# Mutating a minibinder against a VapC ribonuclease

The target was a VapC toxin family PIN domain ribonuclease from a Spirochaetota bacterium.

Target sequence: MNLKYLLDTNILFEPLKATPSSSVMGQIRKKEGECGICSPVWHEILFGMQRLPSSNRKDIVRDYIERVIEPSMQILPYDNHTANIHACLRAESESIGRPLPFVGSQIAAIALVNDLILVTRNTKDFSIFKDLEVENWFLE

Starting minibinder sequence: HHLTRRERRRRRRSERRIEILNADIAHFRWLRGRVRKEKAAAEEAGGDGASRRWARRLEAFIEVISRFIEDLERQIREIKAQM

The two are predicted to dock like this:
């Protein structure tokens, strides 16, 4: 498939928000079929769901993940090619005194290896990655 | 008719359970309405494949929410039948 965008956790759950961003919802609709998530993000959403107290609300979140997100998204791995790029990014950043947060730098490495645009609200956190294209879909 | 102290306690527990289930049903009905609104927006936008695929995903989720609501309503009926 022709993936162009790597989505973060916040984008995935915007459809469930009480007052979802019309900008984000428009982009999700328009870009359907061009979006993926990475395995660190997949772990994050599963962990967030699993830690909820047993409740009917936990069950509907589980069903959303299993029946909407999982079937609709290509899940991109943190593999050996990603690890090679990630190691270089971390070493370079440490050498200039700017050590990278581990999970965020995993996501950045996956986006770079796959030539994808990272979609996140936290664009500042990723500004250190010069070759990484980042978009914030909450902005019009 | 006089209820024993034990029967009053049991009835209050059942009433609290029903109250919790009704609150969950209200939340899920609200969520379903919001998802239906998003589905309608996708249908209005779409002569394109992406918008139609998104509308189908939302329809699938609406069906899940509906089945969940039906199960909670069944649980309430069962509790009331035992009161």
């Amino acid at each position: 498939m022709n993936l162009k965008y790597l989505l973060d956790t916040n984008i995935l759950f915007e459809p469930l928000k009480a007052t979802p961003s019309s900008s984000v919802m428009g982009q999700i609709r328009k870009k359907e079929g061009e979006c993926g998530i990475c395995s660190p993000v997949w772990h994050e959403i599963l962990f967030g769901m699993q830690r909820l107290p047993s409740s009917n609300r936990k069950d509907i979140v589980r069903d959303y993940i299993e029946r909407v997100i999982e079937p609709s998204m290509q899940i991109l791995p943190y593999d050996n090619h990603t690890a090679n790029i990630h190691a270089c990014l971390r070493a370079e950043s440490e050498s200039i005194g700017r050590p990278l947060p581990f999970v965020g730098s995993q996501i950045a490495a996956i986006a770079l290896v796959n030539d994808l645009i990272l979609v996140t609200r936290n664009t500042k956190d990723f500004s250190i990655f010069k070759d990484l294209e980042v978009e914030n879909w909450f902005l019009e | 008719h006089h209820l024993t102290r034990r029967e009053r306690r049991r009835r209050r527990r059942s009433e609290r359970r029903i109250e919790i289930l009704n609150a969950d049903i209200a939340h899920f009905r609200w969520l379903r309405g919001r998802v239906r609104k998003e589905k309608a927006a996708a249908e209005e936008a779409g002569g394109d494949g992406a918008s139609r695929r998104w509308a189908r995903r939302l329809e699938a989720f609406i069906e899940v929410i509906s089945r969940f609501i039906e199960d909670l309503e069944r649980q309430i009926r069962e509790i009331k039948a035992q009161m």

Every structure and binding outcome described here was computed, not measured.

Step 1. L72T changed a leucine in the binder's second helix that had rested against the target's Asn56. Where this mutation was made, predicted affinity slipped, and the starting design remained the incumbent, or best design so far. The variant could not be placed reliably on the target. Threonine is shorter and less favorable in a helix than leucine, so it may have supported this contact poorly.

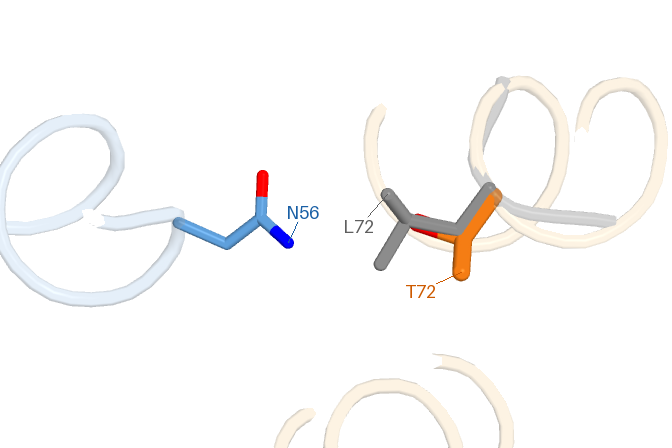
L72T, overlaid on the earlier pose near target Asn56, with the old side chain gray, the new one orange and target residues blue. Dashes in these pictures mark polar contacts in a single prediction; only those that persist from model to model count as bonds in the text.

Step 2. E38Y, A45E and F61W came together. In the first helix, Glu38 had touched target Met25 and Ala45 target Arg29; in the second, Phe61 had nestled among target Leu16, Ile60, Tyr64 and Val68. The variant's modelled grip was far looser than before, and it was discarded. No dependable pose emerged. Tryptophan may have crowded that hydrophobic patch, but any of the mutations could have been responsible.

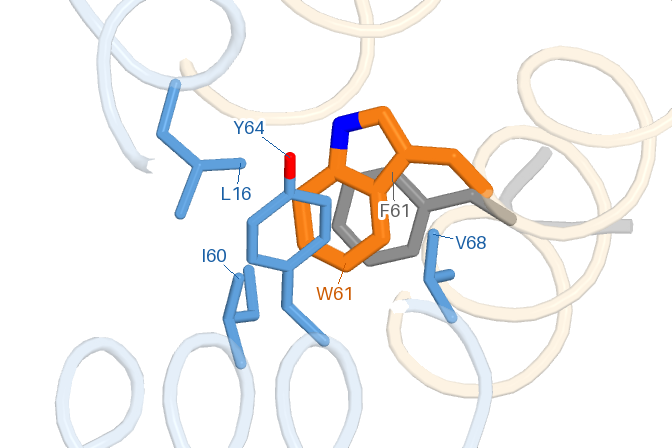
F61W with target Leu16, Ile60, Tyr64 and Val68.

Step 3. R57Y replaced a second-helix arginine that had formed a salt bridge with target Glu32 and touched target Ser72. There was reason to expect much weaker binding, so the incumbent stayed. The variant's placement was uncertain. Neutral tyrosine cannot form a salt bridge, and in this particular sequence the loss apparently went uncompensated.

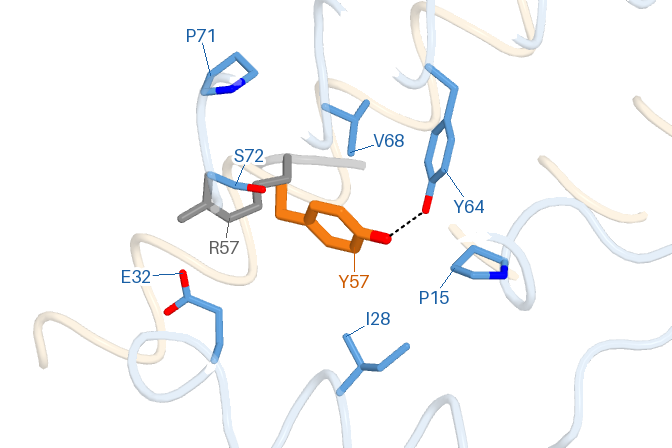
R57Y with nearby target residues, including Glu32, Tyr64, Val68 and Ser72.

Step 4. F28L, L31M and F68S altered both helices. The binder's Phe28 had lain against target Asn56 and Ile60, Leu31 against target Leu16, and Phe68 against target Asp59. Per the model, the combination probably lowered affinity, and it was dropped. No trustworthy complex was obtained. Removing both rings may have left too little surface against the target, though the individual effects could not be separated.

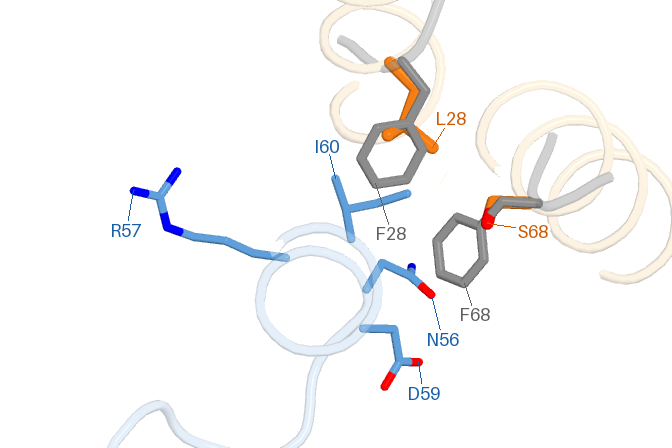
F28L and F68S with target Asn56, Arg57, Asp59 and Ile60.

Step 5. R34Q, R57H and Q82R were combined. The binder's Arg34 had hydrogen-bonded to the backbone of target Pro15 and Lys17 and leaned on target Pro20. Its Arg57 had paired with target Glu32, while Gln82 had no lasting contact. The variant was predicted to lose much of its affinity and was set aside. Its binding mode was unresolved, but giving up both interface arginines seemed a likelier cause than the mutation near the chain's end.

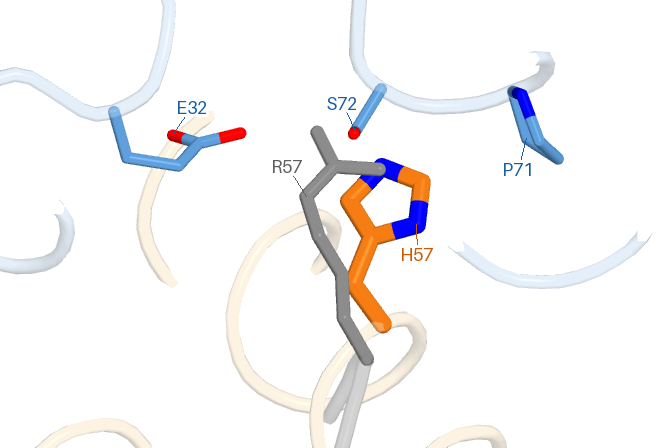
R57H with target Glu32, Pro71 and Ser72.

Step 6. E38I changed only the first-helix glutamate that had lain against target Met25. With this mutation, computed affinity fell steeply, leaving the incumbent in place. There was no reliable pose to explain the fall. Isoleucine might seem a natural partner for methionine, but glutamate's reach or charge may have mattered more, since the target's positive Arg29 lay one helical turn from Met25.

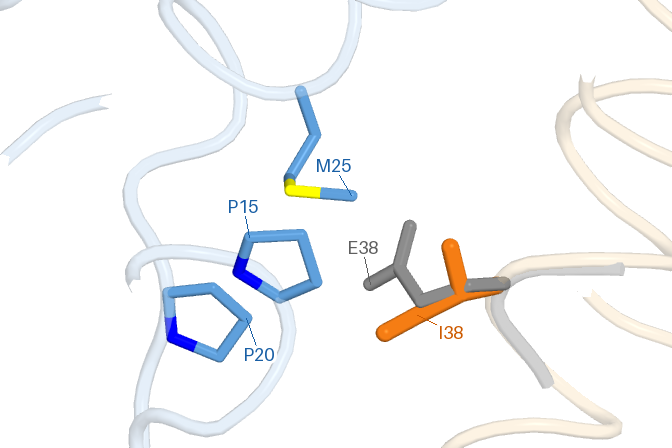
E38I, overlaid on the earlier pose, with target Pro15, Pro20 and Met25.

Step 7. R34K kept the positive charge of the first-helix residue that had bonded to the backbone of target Pro15 and Lys17. The variant's predicted grip was looser than before, and it was not kept. It settled into no convincing position. Charge alone was apparently insufficient: arginine's broad guanidinium group can span neighboring backbone carbonyls in a way that lysine's compact amine cannot easily match.

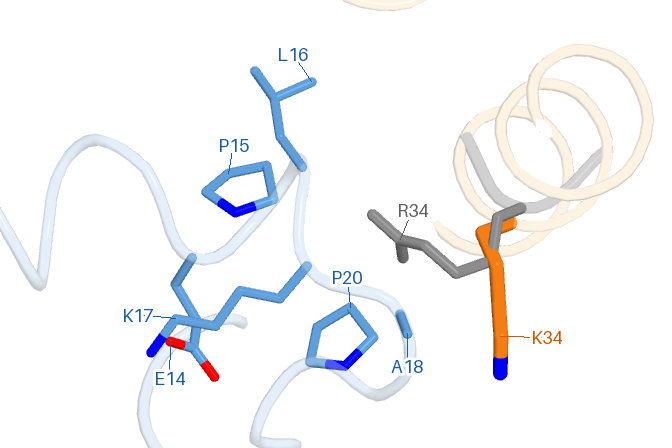
R34K with target Glu14, Pro15, Leu16, Lys17, Ala18 and Pro20.

Step 8. F68K replaced the second-helix ring that had sat against target Asp59. There was reason to expect far stronger binding, and this variant became the incumbent. Lys68 formed a salt bridge with Asp59, hydrogen-bonded to target Asn56 and lay along target Ile60. Elsewhere, the binder's Asp24 gained a salt bridge with target Arg57. Lysine probably suited this mixed surface because its amine complemented the acid while its carbon chain still covered the isoleucine.

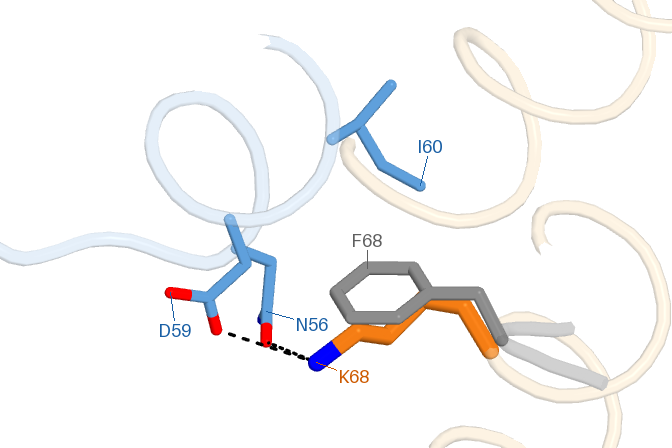
F68K with target Asn56, Asp59 and Ile60.

Step 9. L31E, E38D and A42E all fell in the first helix. In the incumbent, Leu31 had grazed target Leu16 and Ile60, Glu38 had touched target Met25 and formed a salt bridge with target Arg29, and Ala42 had also met Arg29. Per the model, the set probably lowered affinity sharply, and it was rejected. No credible pose was found. A charge beside hydrophobic residues, a shortened acid at position 38 or crowding at 42 could each have contributed.

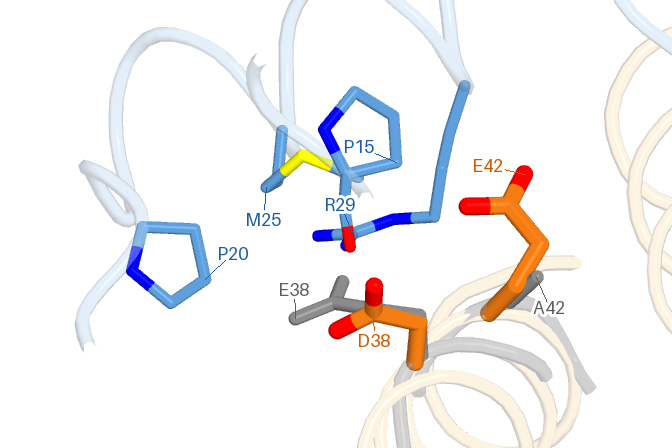
E38D and A42E, overlaid on the earlier pose, with target Pro15, Pro20, Met25 and Arg29.

Step 10. A45G, A50V and L72G were made together. The binder's Ala45 had brushed target Arg29, Ala50 had touched target Glu32, and Leu72 had met target Asn56. The variant lost a great deal of predicted affinity, so the incumbent stood. Neither glycine kept a stable contact. Val50 still touched Glu32, but the binder's Arg53 lost its hold on that residue. Valine may have displaced it, or the glycines may have loosened the helices.

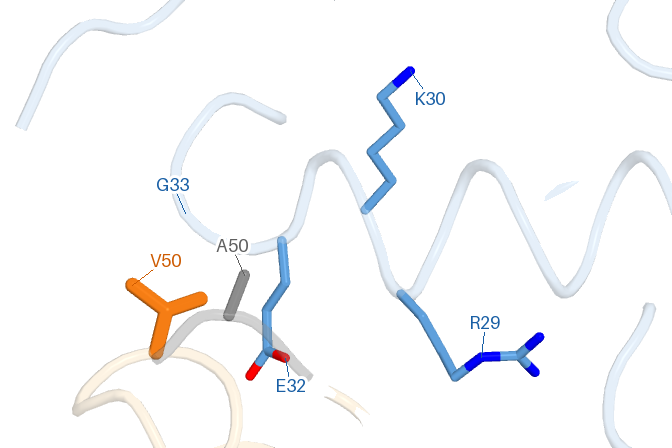
A50V with target Arg29, Lys30, Glu32 and Gly33.

Step 11. E44A changed a first-helix glutamate that had made no persistent contact with the target. With this mutation, modelled affinity was essentially preserved, and the incumbent was retained. Alanine made no lasting contact either, which suggested that this position contributed little to recognition.

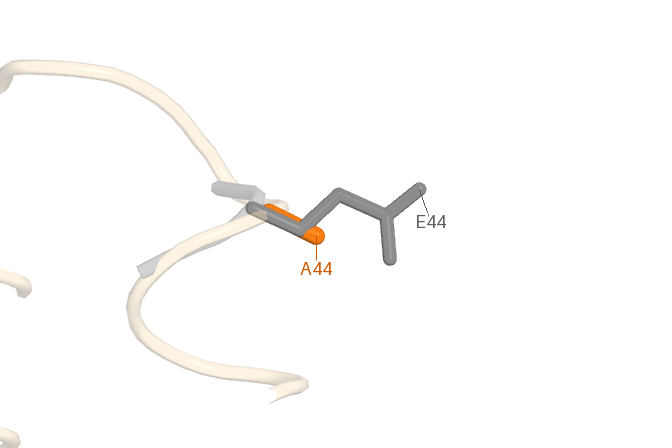
E44A, with no target residue close enough to be drawn.

Step 12. A50D put an acid in place of the small second-helix residue that had touched target Glu32. The variant's computed grip was looser than before, and it was passed over. Asp50 sat close to the like charge of Glu32. The binder's Arg53 again lost its contact and backbone hydrogen bond there, and its Trp54 left target Arg29. Repulsion probably contributed, but the similar disturbance in the valine-containing variant suggested that size mattered too.

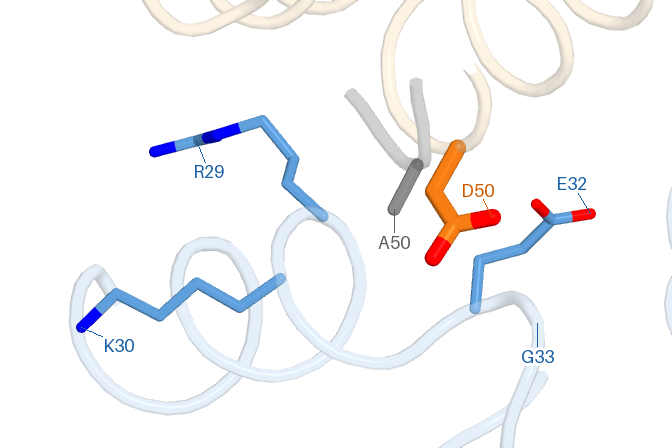
A50D with target Arg29, Lys30, Glu32 and Gly33.

Step 13. V35L lengthened a first-helix residue that had no regular contact with the target. There was reason to expect stronger binding, and the variant, carrying F68K and V35L, became the incumbent. Leu35 only skimmed target Pro15. The binder's Ser51 regained contact with target Arg29, while its Asp24, His27 and Phe28 lost contact with target Arg57. These shifts did not clearly explain the gain; leucine's greater preference for helices may have helped.

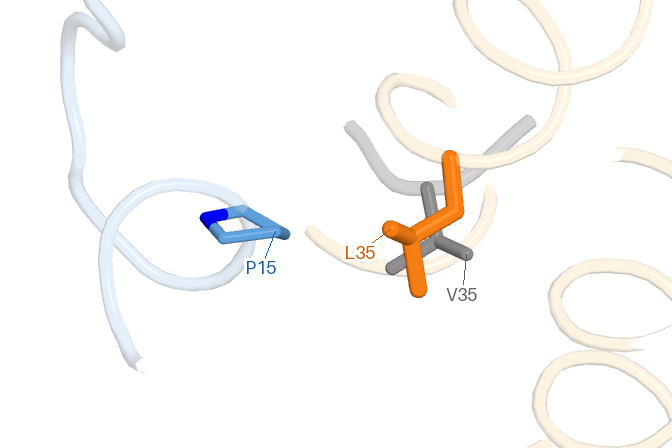
V35L with target Pro15.

Step 14. L31F, K68Y and L72F introduced aromatic rings. The binder's Leu31 had touched target Leu16 and Leu72 target Asn56, while Lys68 had paired with target Asp59 and covered target Ile60. Per the model, the mutations probably lowered affinity, and none was adopted. Both phenylalanines kept the old partners. Tyr68 touched Asp59 and Ile60 and hydrogen-bonded to target Asp63, but the salt bridge was gone. That loss was a plausible cause, consistent with step 8, although it was not isolated here.

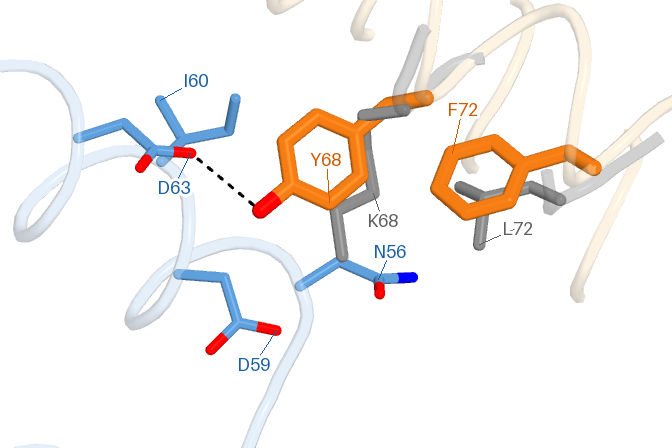
K68Y and L72F with target Asn56, Asp59, Ile60 and Asp63.

Step 15. R57W replaced the binder arginine that had paired with target Glu32 and touched target Pro71 and Ser72. The variant was predicted to lose substantial affinity, and the incumbent held. Trp57 lay instead against target Pro15, Tyr64 and Val68. Meanwhile, the binder's Asp24, Leu31 and Glu38 lost their contacts with target Asn56, Leu16 and Met25, respectively. The bulky ring may have shifted the first helix away while also sacrificing the salt bridge.

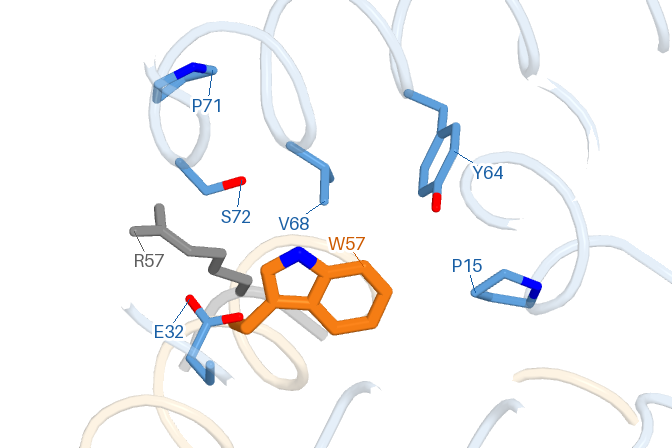
R57W with nearby target residues, including Pro15, Glu32, Tyr64 and Val68.

Step 16. I20T, R57Y and A60S were combined. The binder's Ile20 and Ala60 had made no sustained target contacts, and its Arg57 still paired with target Glu32 and touched target Pro71 and Ser72. With these mutations, predicted affinity climbed, and the variant became the incumbent. Tyr57 hydrogen-bonded to target Tyr64 and lay against it, Val68 and Ser72. Ser60 also reached Val68, while Thr20 stayed off the interface. These contacts may have repaid the lost salt bridge. Because R57Y alone had fared very poorly in step 3, its value seemed to depend on the accompanying mutations or the inherited F68K and V35L.

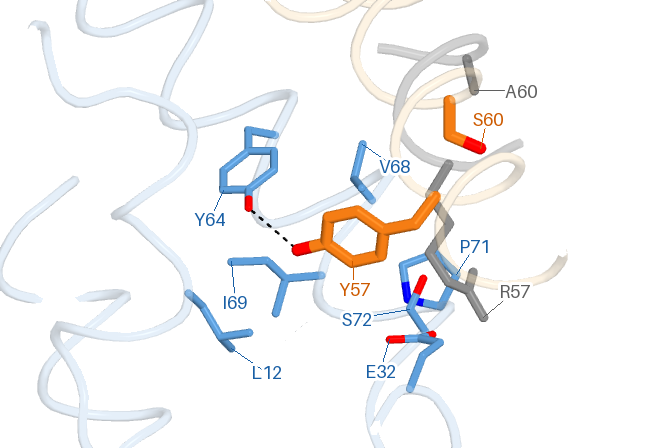
R57Y and A60S with nearby target residues, including Glu32, Tyr64, Val68 and Ser72.

This last incumbent was the best design overall. It carried I20T, V35L, R57Y, A60S and F68K, had a confidently modelled interface, and was predicted to bind far better than the starting design.

Final sequence: HHLTRRERRRRRRSERRIETLNADIAHFRWLRGRLRKEKAAAEEAGGDGASRRWARYLESFIEVISRKIEDLERQIREIKAQM

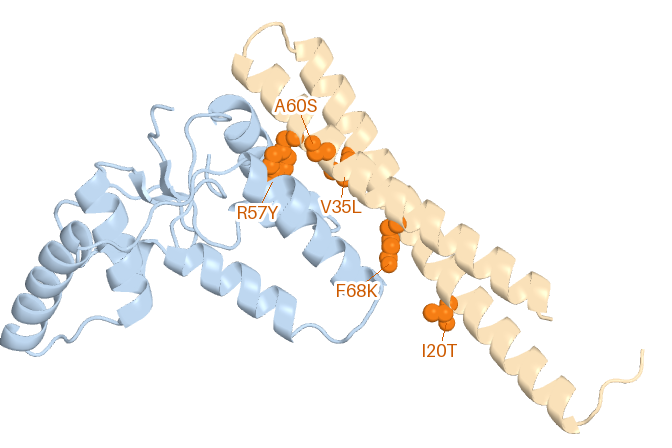
The whole final complex, with the target pale blue, the binder pale orange and side chains that differ from the start shown as orange spheres.

Taken together, the predictions favored a hydrophobic center bordered by well-matched polar groups. In the center, the binder's Phe28 and Phe61 covered target Leu16, Ile60, Tyr64 and Val68 between them, and its Trp54 lay against target Ile28 and Arg29, though none of these rings was mutated alone. The clearest preferences were for lysine at binder position 68, facing target Asp59, and arginine at 34, reaching the target backbone around Pro15 and Lys17. The predictions also favored glutamate at 38 beside target Met25, leucine at 35 and 72, and a small, uncharged alanine at 50, where Arg53 could still reach target Glu32. Position 57 called for arginine to pair with Glu32, or for tyrosine against target Tyr64 in the final sequence context. Single mutations argued against lysine at 34, isoleucine at 38, aspartate at 50, tryptophan at 57 and threonine at 72.